# Nanobody substitutions against a DUF192 domain-containing protein

A proline marks this site on a DUF192 domain-containing protein. It follows a leucine and an isoleucine in a hydrophobic loop, on a surface that also carries several glutamates. The binder is a 115-residue nanobody. All structures and binding effects here are computed, and none is an experimental finding.

Target sequence: MTLTRRQLLKTSLGVSLAASLPLPLLSAWAAENSQATTLPLAIHSREGPHRLDVEVAETTAQRQRGLMGREHLPETRGMLFRFESEQPAGNAFWMYRTLIPLDIAYIDGEGRIVAINTMQPCESEAPRECPTYPAGTAYYSALEVNAGYFAERGIQVGDCVSVPALAGFCRPE

Starting nanobody: QVQLVESGGALVQPGGSLRLSCAASGFTVSGSYARWYRQAPGKEREWVAGMYGSKGYTSYEDSVKGRFTISRDDARNTVYLQMNSLKPEDTAVYYCNVFKKKRYWGQGTQVTVSS

Co-folded model of the target and the binder:
């Protein structure tokens, strides 16, 4: 007359046999989809080239998310923020919901670093309380890496950034 | 000037425990971002554990999660790594790394877990 809870659970479990079969497939799919989509990038300083593998943030949603929630960023990983047009000097980055300290390099349309800032995590949940870190000059892209990365390697304003897969960056010599 | 000095590295049997210390001078560890790294012979230095923010949120590399604990004693100006259930693959030089305005490294302390 009436279905029992045990009967419904058995029927539901039977219908979800696909869940057991796709668990290995879901893991493989998740691994394939979570495989880093990165590009090689090099920064050319007086002390030689410094190689990074960068995630690229190109859409507004990707740029707004940035490195939020990351508890760790590998030492040779970074994020390259790209824009379709020149950004004004006052267009600033911030550290809302960013858990680790970062360095940022602002990069012009020829691939030259034009400004560098070191940024602290914002511990406020109120976005308006988070400081901003403007470039102070126009730029076309920005590179975020672990805080201290640039200073430890002698990377300075004026240094050339190459990204072989992308236009608007320096060509390595 | 800022100085980080690691200590507590030793030879220990598998399953044993060690507590590493990272004593800071020249700045306060309160409000800093503290991390532990390790480097086994012939390998790249790898991140092990981190503590960040004024609330001291912690995170761990997957292979040490549940066995290692990072902590901070503001009164002693020291960062710790408690290492439990040690395995031979934990053998490495352990480095303290602290960020506050600049990023600083210690000289390392050797941990050896004999098989």
């Amino acid at each position: 007359m009436t279905l029992t809870r045990r009967q419904l659970l058995k029927t539901s479990l039977g219908v979800s046999l696909a869940a057991s079969l796709p668990l290995p497939l879901l893991s493989a799919w998740a691994a394939e989809n979570s495989q880093a989509t990165t590009l090689p990038l090099a920064i050319h300083s007086r002390e030689g080239p410094h190689r990074l593998d960068v995630e690229v943030a190109e859409t507004t949603a990707q740029r707004q998310r940035g490195l939020m929630g990351r508890e760790h960023l590998p030492e040779t990983r970074g994020m390259l923020f790209r824009f379709e047009s020149e950004q004004p000097a006052g267009n600033a980055f911030w550290m809302y919901r960013t858990l680790i300290p970062l360095d940022i390099a602002y990069i012009d349309g020829e691939g030259r670093i034009v400004a560098i800032n070191t940024m602290q995590p914002c511990e406020s949940e109120a976005p308006r309380e988070c400081p901003t870190y403007p470039a102070g000059t126009a730029y076309y892209s920005a590179l975020e890496v672990n805080a201290g990365y640039f200073a430890e390697r002698g990377i300075q304003v004026g240094d050339c950034v190459s990204v072989p897969a992308l236009a608007g960056f320096c060509r390595p010599e | 000037q800022v100085q980080l000095v690691e200590s507590g590295g030793a030879l220990v049997q598998p399953g044993g425990s060690l507590r590493l210390s990272c004593a800071a001078s020249g700045f306060t560890v309160s409000g800093s971002y503290a991390r532990w790294y390790r480097q086994a012979p012939g390998k790249e230095r790898e991140w092990v554990a981190g503590m960040y923010g004024s609330k001291g949120y912690t995170s761990y590399e997957d292979s040490v999660k549940g066995r290692f604990t990072i902590s901070r004693d503001d009164a002693r100006n020291t960062v710790y790594l408690q290492m439990n259930s040690l395995k031979p693959e934990d053998t490495a030089v352990y480095y303290c790394n602290v960020f506050k305005k600049k990023r600083y490294w210690g000289q390392g302390t050797q941990v050896t877990v004999s098989s």

Numbering is sequential along each chain, with no antibody scheme applied. Each step makes substitutions in the incumbent, the best design so far, and is compared with it.

## Step 1: Y33F/R35L

Is the Y33F/R35L variant predicted to bind the target more tightly than the incumbent? No; predicted binding is weaker. In the starting binder's CDR1, Tyr33 rests on target Pro101 and Arg35 hydrogen-bonds to target Asn146. The substitutions remove a hydroxyl and a charged donor, but the variant cannot be placed reliably, so the cause stays open.

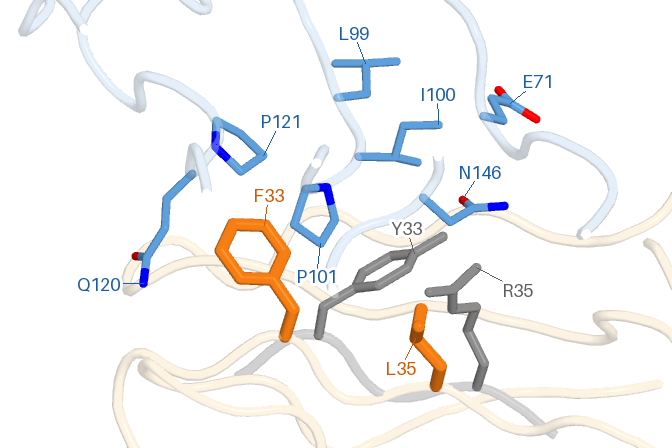
Y33F/R35L near target Pro101 and Asn146, with old side chains gray, new ones orange and target residues blue. These views use one predicted model apiece and draw its polar contacts as dashes; the description keeps to bonds found in a majority of the models.

## Step 2: Y52F/S54T

Does Y52F/S54T make the nanobody a weaker binder in the model? No, a stronger one, and it becomes the incumbent. In CDR2, Tyr52 hydrogen-bonds to target Glu71 and touches Leu99, whereas Phe52 lies against target Ile100. Thr54 keeps serine's backbone and side-chain bonding to target Glu123. A less polar ring may suit the hydrophobic loop, though either substitution could be responsible.

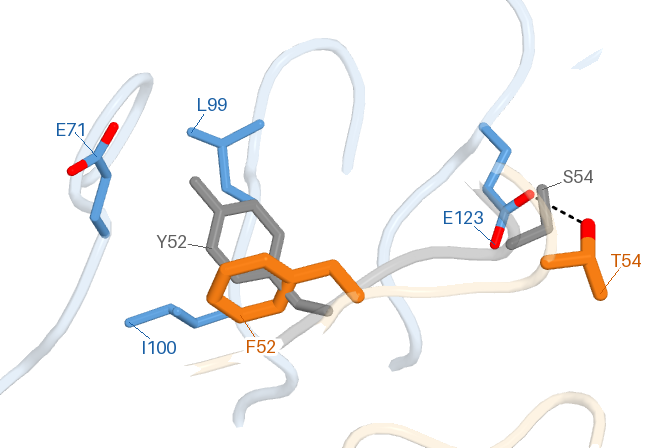
Y52F/S54T with target Glu71, Leu99, Ile100 and Glu123.

## Step 3: G31N/Y57G

Can you tell whether G31N/Y57G improves predicted affinity? Yes, it improves greatly, and both substitutions are kept. Binder position 31, in CDR1, makes no lasting contact either way. In CDR2, Gly57 gives up tyrosine's hydrogen bond to target Glu71 and its contact with Leu99. Binder Phe52 now reaches Glu71, and framework Tyr37 gains packing and a hydrogen bond with target Glu75. Removing a bulky ring may let the binder settle better, but neither substitution is tested alone.

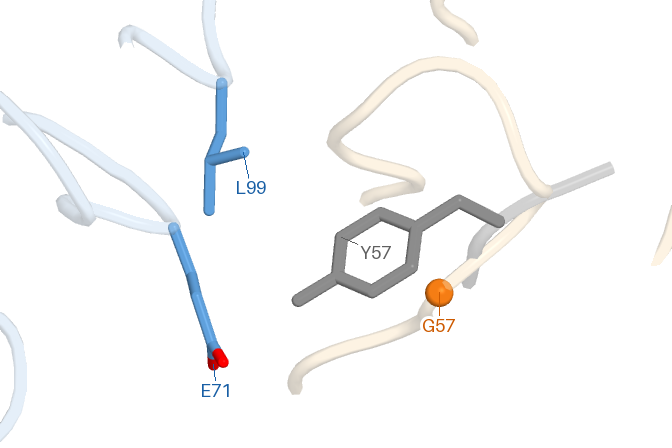
Y57G with target Glu71 and Leu99.

## Step 4: F52S/T54M

By your best estimate, does F52S/T54M strengthen, weaken or preserve binding? It weakens it greatly, by this estimate. Binder Phe52 covers target Glu71 and Leu99, while the small Ser52 holds no steady contact. Met54 touches target Glu123, as threonine does. Binder Gly53 also loses its backbone hydrogen bond to Leu99, suggesting that the ring helps seat CDR2.

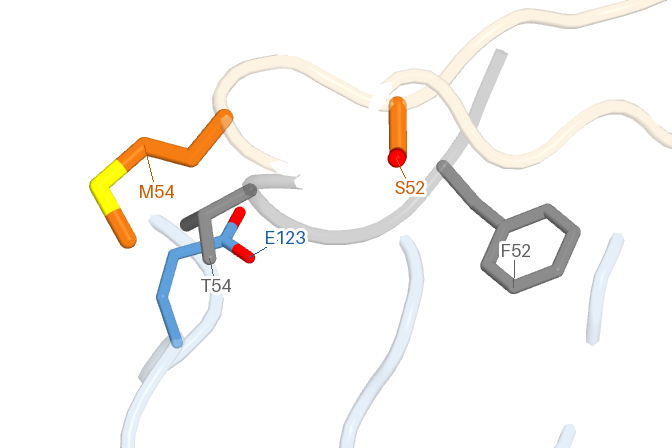
F52S/T54M near target Glu123, with the old binder laid onto the new pose.

## Step 5: Y33V/T54D

Is Y33V/T54D expected to bind more tightly than the incumbent? No; expected binding is far weaker. Binder Tyr33 spans target Pro101 and Pro121, and Thr54 sits against target Glu123. No dependable pose emerges for the variant. Valine plausibly covers the prolines poorly, and aspartate may repel the glutamate.

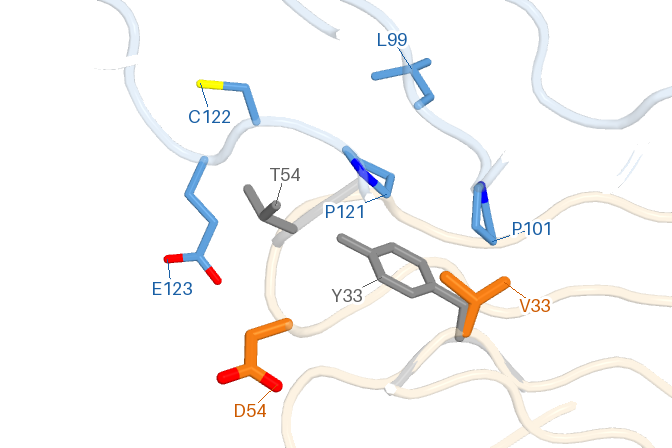
Y33V/T54D laid onto the earlier pose, near target Pro101, Pro121 and Glu123.

## Step 6: G53W/K101S

Does G53W/K101S weaken predicted binding? Yes, severely. Binder Trp53 lies against target Gln120 and Glu123, but glycine's backbone-to-backbone hydrogen bond with Leu99 is gone. In CDR3, binder Lys101 and Ser101 alike only graze target Thr118 and Gln120. The lost bond is the likelier cause, and the added packing apparently cannot make up for it.

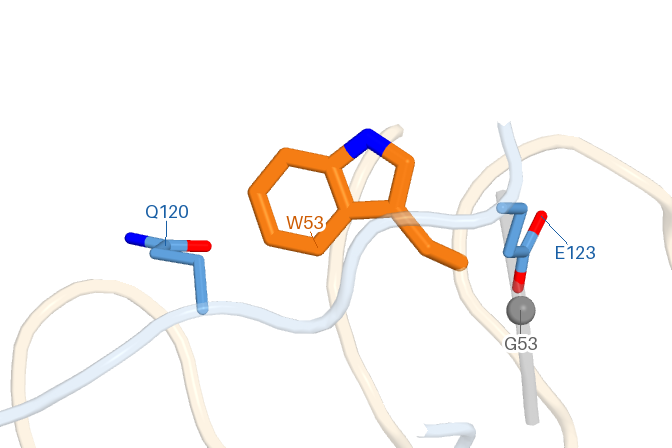
G53W near target Gln120 and Glu123, with the old binder laid onto the new pose.

## Step 7: R35Y/S59L

Would you say R35Y/S59L improves modelled affinity? No, it drops steeply. The incumbent's Arg35 hydrogen-bonds to target Asn146, and its Ser59, in CDR2, sits against target Glu71. The variant's placement is uncertain. A rigid ring at 35 or a larger, nonpolar side chain at 59 could fit these polar surroundings badly.

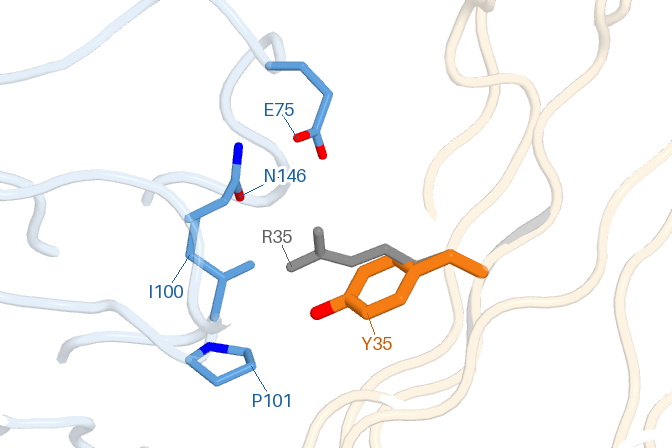
R35Y laid onto the earlier pose, near target Glu75, Pro101 and Asn146.

## Step 8: Y33D/S59R

What is the best estimate for Y33D/S59R: stronger, weaker or unchanged binding? Far weaker, by this estimate. Binder Asp33 puts a charge where tyrosine covers target Pro101 and Pro121. Arg59 could in principle pair with target Glu71, but it is much longer than serine. Without a trustworthy pose, the two effects cannot be separated.

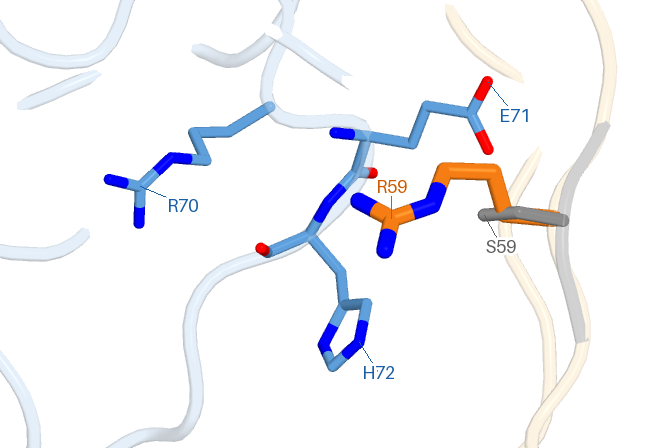
S59R laid onto the earlier pose, near target Arg70, Glu71 and His72.

## Step 9: S59Y/F99H

Does the S59Y/F99H variant bind more tightly in the prediction? No; it is predicted to bind much more weakly. Binder Phe99, in CDR3, nestles among target Pro101, Thr118, Gln120 and Ala147. Histidine offers a smaller, more polar ring there, while Tyr59 adds bulk beside target Glu71. Either could hurt, and the model finds no convincing placement.

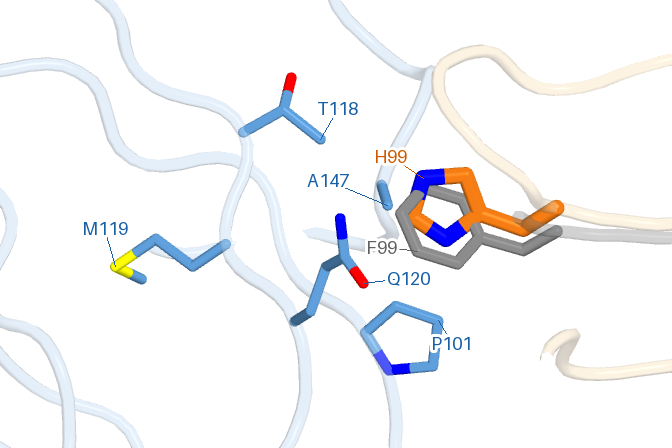
F99H laid onto the earlier pose, near target Pro101, Thr118, Gln120 and Ala147.

## Step 10: R103S

Does R103S make this a weaker binder in the model? No, predicted binding is essentially unchanged, and the incumbent stays. Binder Arg103, in CDR3, forms salt bridges with target Glu75 and Glu152 and hydrogen-bonds to the Ala147 backbone, but lies near the like-charged target Arg153. Ser103 only hydrogen-bonds to Glu152. Framework Arg45 picks up Glu75 as binder Tyr37 lets go of it. That new salt bridge and relief from repulsion may offset the losses.

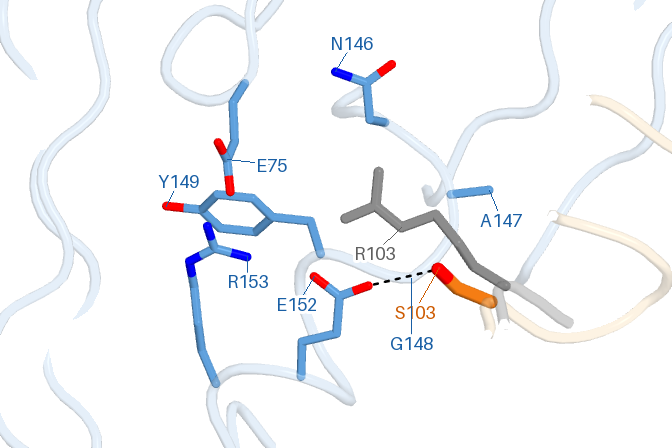
R103S with target Glu75, Ala147, Glu152 and Arg153.

## Step 11: G53K/K101T

Could you say whether G53K/K101T improves predicted affinity? No, it drops. Binder Lys53 merely brushes target Glu123 and lacks glycine's backbone bond to Leu99, while Thr101 stays at the fringe by target Gln120. Binder Lys100 gains a backbone hydrogen bond to Gln120, and Arg35 loses its bond to Asn146. As in step 6, replacing the glycine is the main suspect.

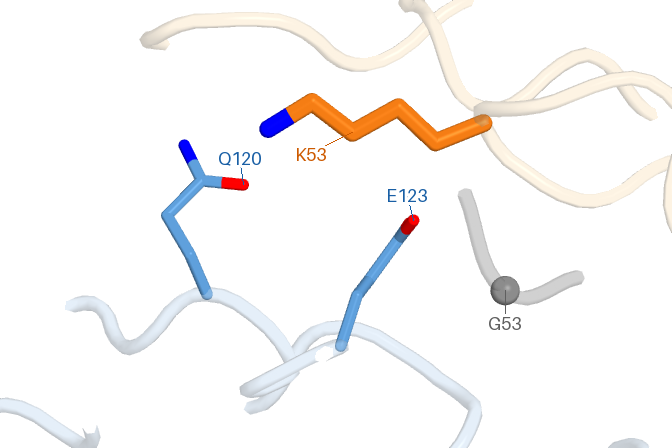
G53K near target Gln120 and Glu123, with the old binder laid onto the new pose.

## Step 12: R103N

Would you estimate that R103N strengthens, weakens or preserves binding? It strengthens it, by this estimate, and is carried forward. Binder Asn103 keeps the hydrogen bond to the target's Ala147 backbone, which serine lacks, and both bonds to and rests against Glu152. Binder Arg45 takes over the salt bridge to Glu75, while Arg35 and Tyr37 lose their hydrogen bonds to Asn146 and Glu75. The neutral amide seems to satisfy this polar patch without bringing positive charge near target Arg153.

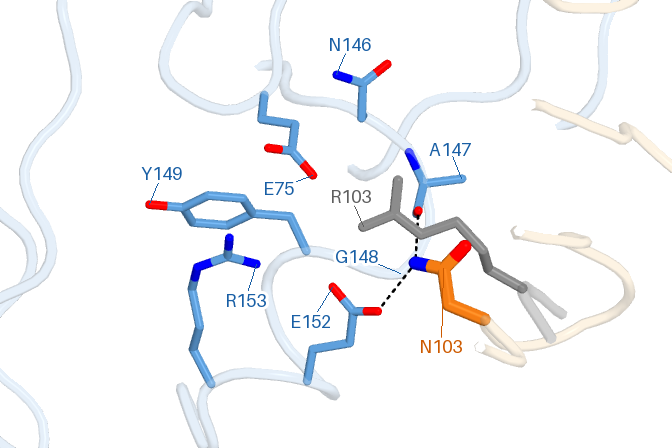
R103N with target Glu75, Ala147, Glu152 and Arg153.

## Step 13: T54R/F99Y

Is T54R/F99Y predicted to bind more tightly than the incumbent? No; predicted binding is weaker. Binder Thr54 hydrogen-bonds to target Glu123 through backbone and side chain, whereas Arg54 hardly reaches it despite the opposite charge. Binder Tyr99 keeps target Pro101 and Ala147 but loses Thr118, and Tyr37 slips off Glu75. Both substitutions give up contacts, so both may contribute.

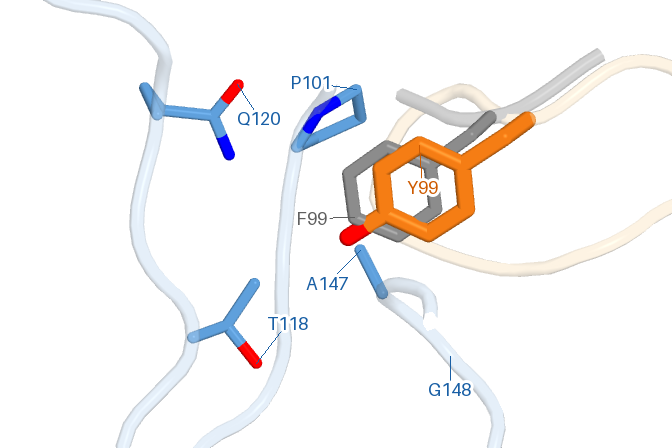
F99Y with target Pro101, Thr118 and Ala147.

## Step 14: Y33F/S59V

Does Y33F/S59V make the computed binding weaker? Yes, far weaker. Binder Phe33 still covers target Pro101 and Pro121. Val59 still touches target Glu71 but cannot form the hydrogen bond that serine makes in this incumbent, and binder Asn103 loses its packing against Glu152. The contacts point toward position 59, although Y33F also appears in the weaker variant of step 1 and cannot be cleared.

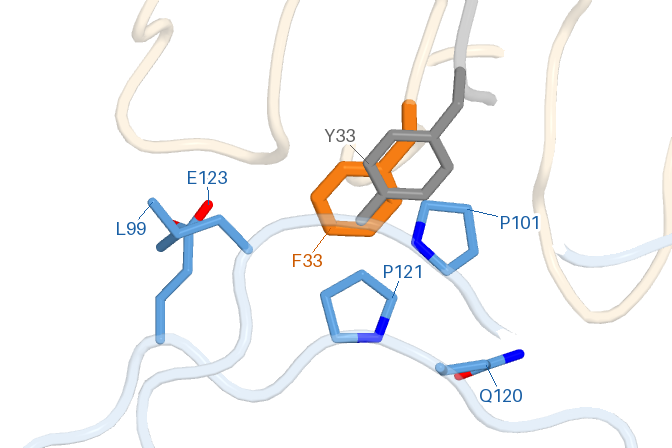
Y33F with target Leu99, Pro101 and Pro121.

## Step 15: S59R

Can you tell whether S59R improves expected affinity? No, it falls sharply. Binder Ser59 fits against target Glu71 and hydrogen-bonds to it, whereas the arginine variant has no reliable pose. Here the substitution is isolated, so it alone accounts for the drop. Together with the leucine, tyrosine and valine variants, this suggests that a compact hydroxyl suits the spot better than bulk or opposite charge.

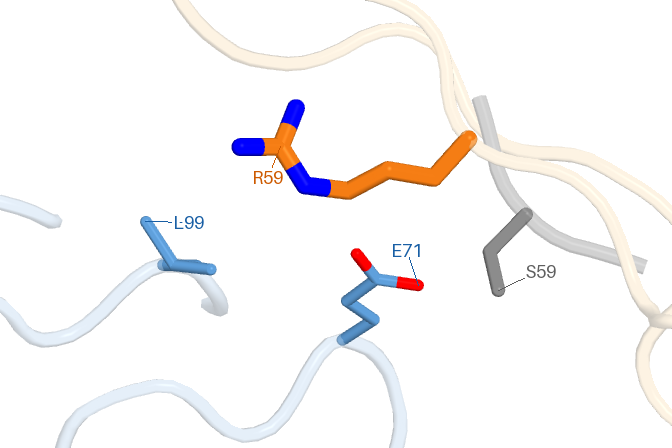
S59R with target Glu71 and Leu99.

## Step 16: G53S

By your best estimate, does G53S strengthen, weaken or preserve binding? It weakens it greatly, by this estimate. Binder Ser53 only skims target Leu99 and Glu123, and the backbone bond to Leu99 disappears. So do the binder's hydrogen bonds from the Thr54 backbone to Glu123, from Ser59 to Glu71 and from Trp105 to Glu152. Since even a small side chain does this alone, CDR2 probably needs a backbone shape or close approach that glycine allows.

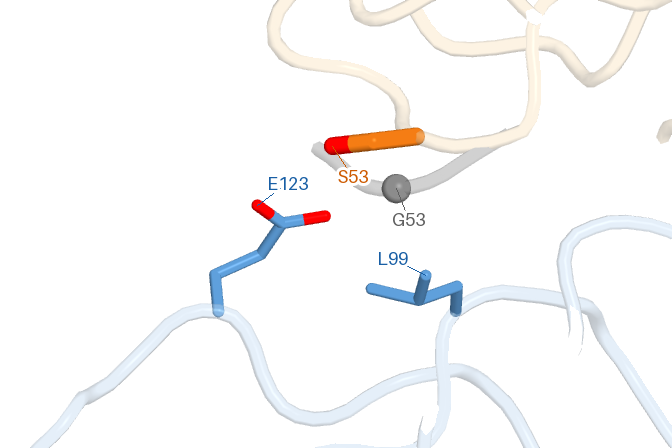
G53S with target Leu99 and Glu123.

## Step 17: F52Y/N103R

Is the F52Y/N103R variant modelled to bind more tightly than the incumbent? No; modelled binding is far weaker. Both substitutions restore starting residues. Binder Tyr52 touches target Glu71 and Leu99, as phenylalanine does. Arg103 regains its salt bridges and its proximity to target Arg153. The hydrogen bonds of binder Arg35 and Tyr37 return, while Arg45 loses Glu75. The direction agrees with step 12, but the contacts do not explain the size of the drop.

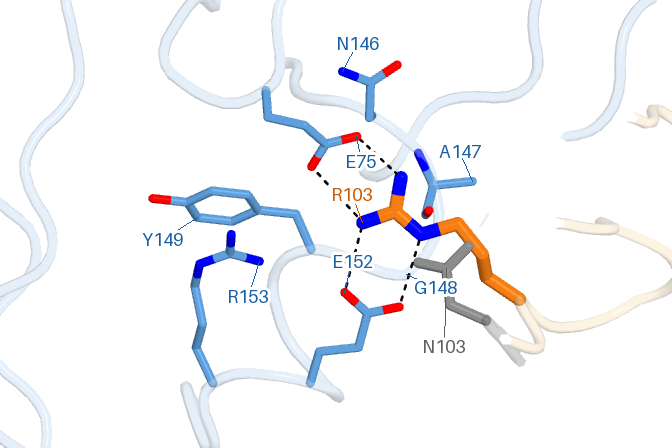
N103R with target Glu75, Ala147, Glu152 and Arg153.

## Step 18: F52T/K55G

Does F52T/K55G make this a weaker binder in the prediction? Yes, a much weaker one. Binder Thr52 removes the ring that lies across target Glu71 and Leu99, and Gly55 replaces a CDR2 lysine that only grazes target Glu123. The variant cannot be positioned with confidence. Losing the ring is the likelier cause, as in step 4, though the glycine may also loosen the loop.

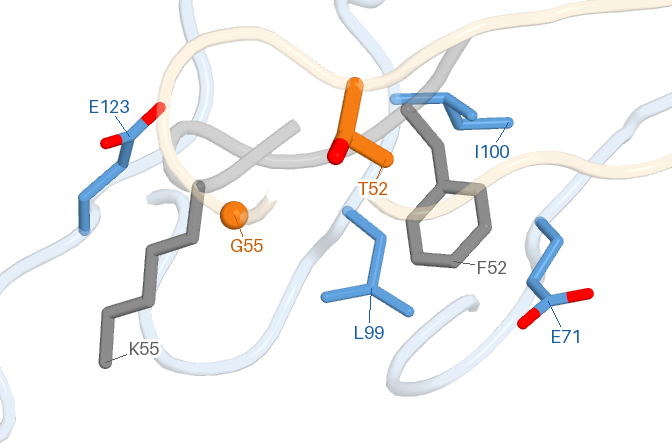
F52T/K55G with target Glu71, Leu99, Ile100 and Glu123.

## What the target wants from a binder

The best design overall comes from step 12 and carries G31N/Y52F/S54T/Y57G/R103N. It is predicted to bind far better than the starting nanobody, with a confidently modelled interface.

Final nanobody: QVQLVESGGALVQPGGSLRLSCAASGFTVSNSYARWYRQAPGKEREWVAGMFGTKGGTSYEDSVKGRFTISRDDARNTVYLQMNSLKPEDTAVYYCNVFKKKNYWGQGTQVTVSS

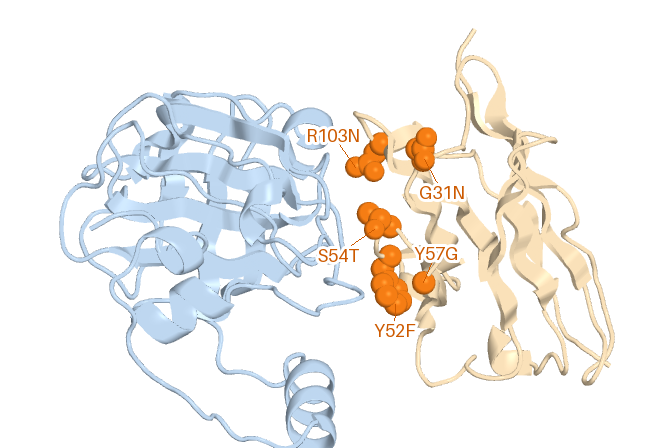
The whole final complex, with the target pale blue, the binder pale orange and the side chains that differ from the start as orange spheres.

The predictions favor aromatic rings around the target's hydrophobic loop: binder Tyr33 on Pro101 and Pro121, Phe52 on Leu99 and Glu71, and Phe99 on Pro101, Thr118 and Ala147. Variants with smaller or more polar residues at these positions fare worse, though always alongside a second substitution. Binder position 53 should stay glycine, preserving the backbone bond to Leu99, and Gly57 with Asn31 is favored as a pair.

At the target's glutamates, the predictions mostly favor compact, neutral hydrogen-bonding residues: binder Thr54 for Glu123, Ser59 for Glu71, and Asn103 for Glu152 and the Ala147 backbone. The binder's framework completes the interface, with Tyr37 and Arg45 at Glu75, Trp47 at His72 and Trp105 at Glu152.

They disfavor any tested side chain at binder position 53, bulk or loss of the hydroxyl at 59, and arginine at 103 near target Arg153. Adding positive charge simply because a glutamate is nearby brings no predicted gain on this surface.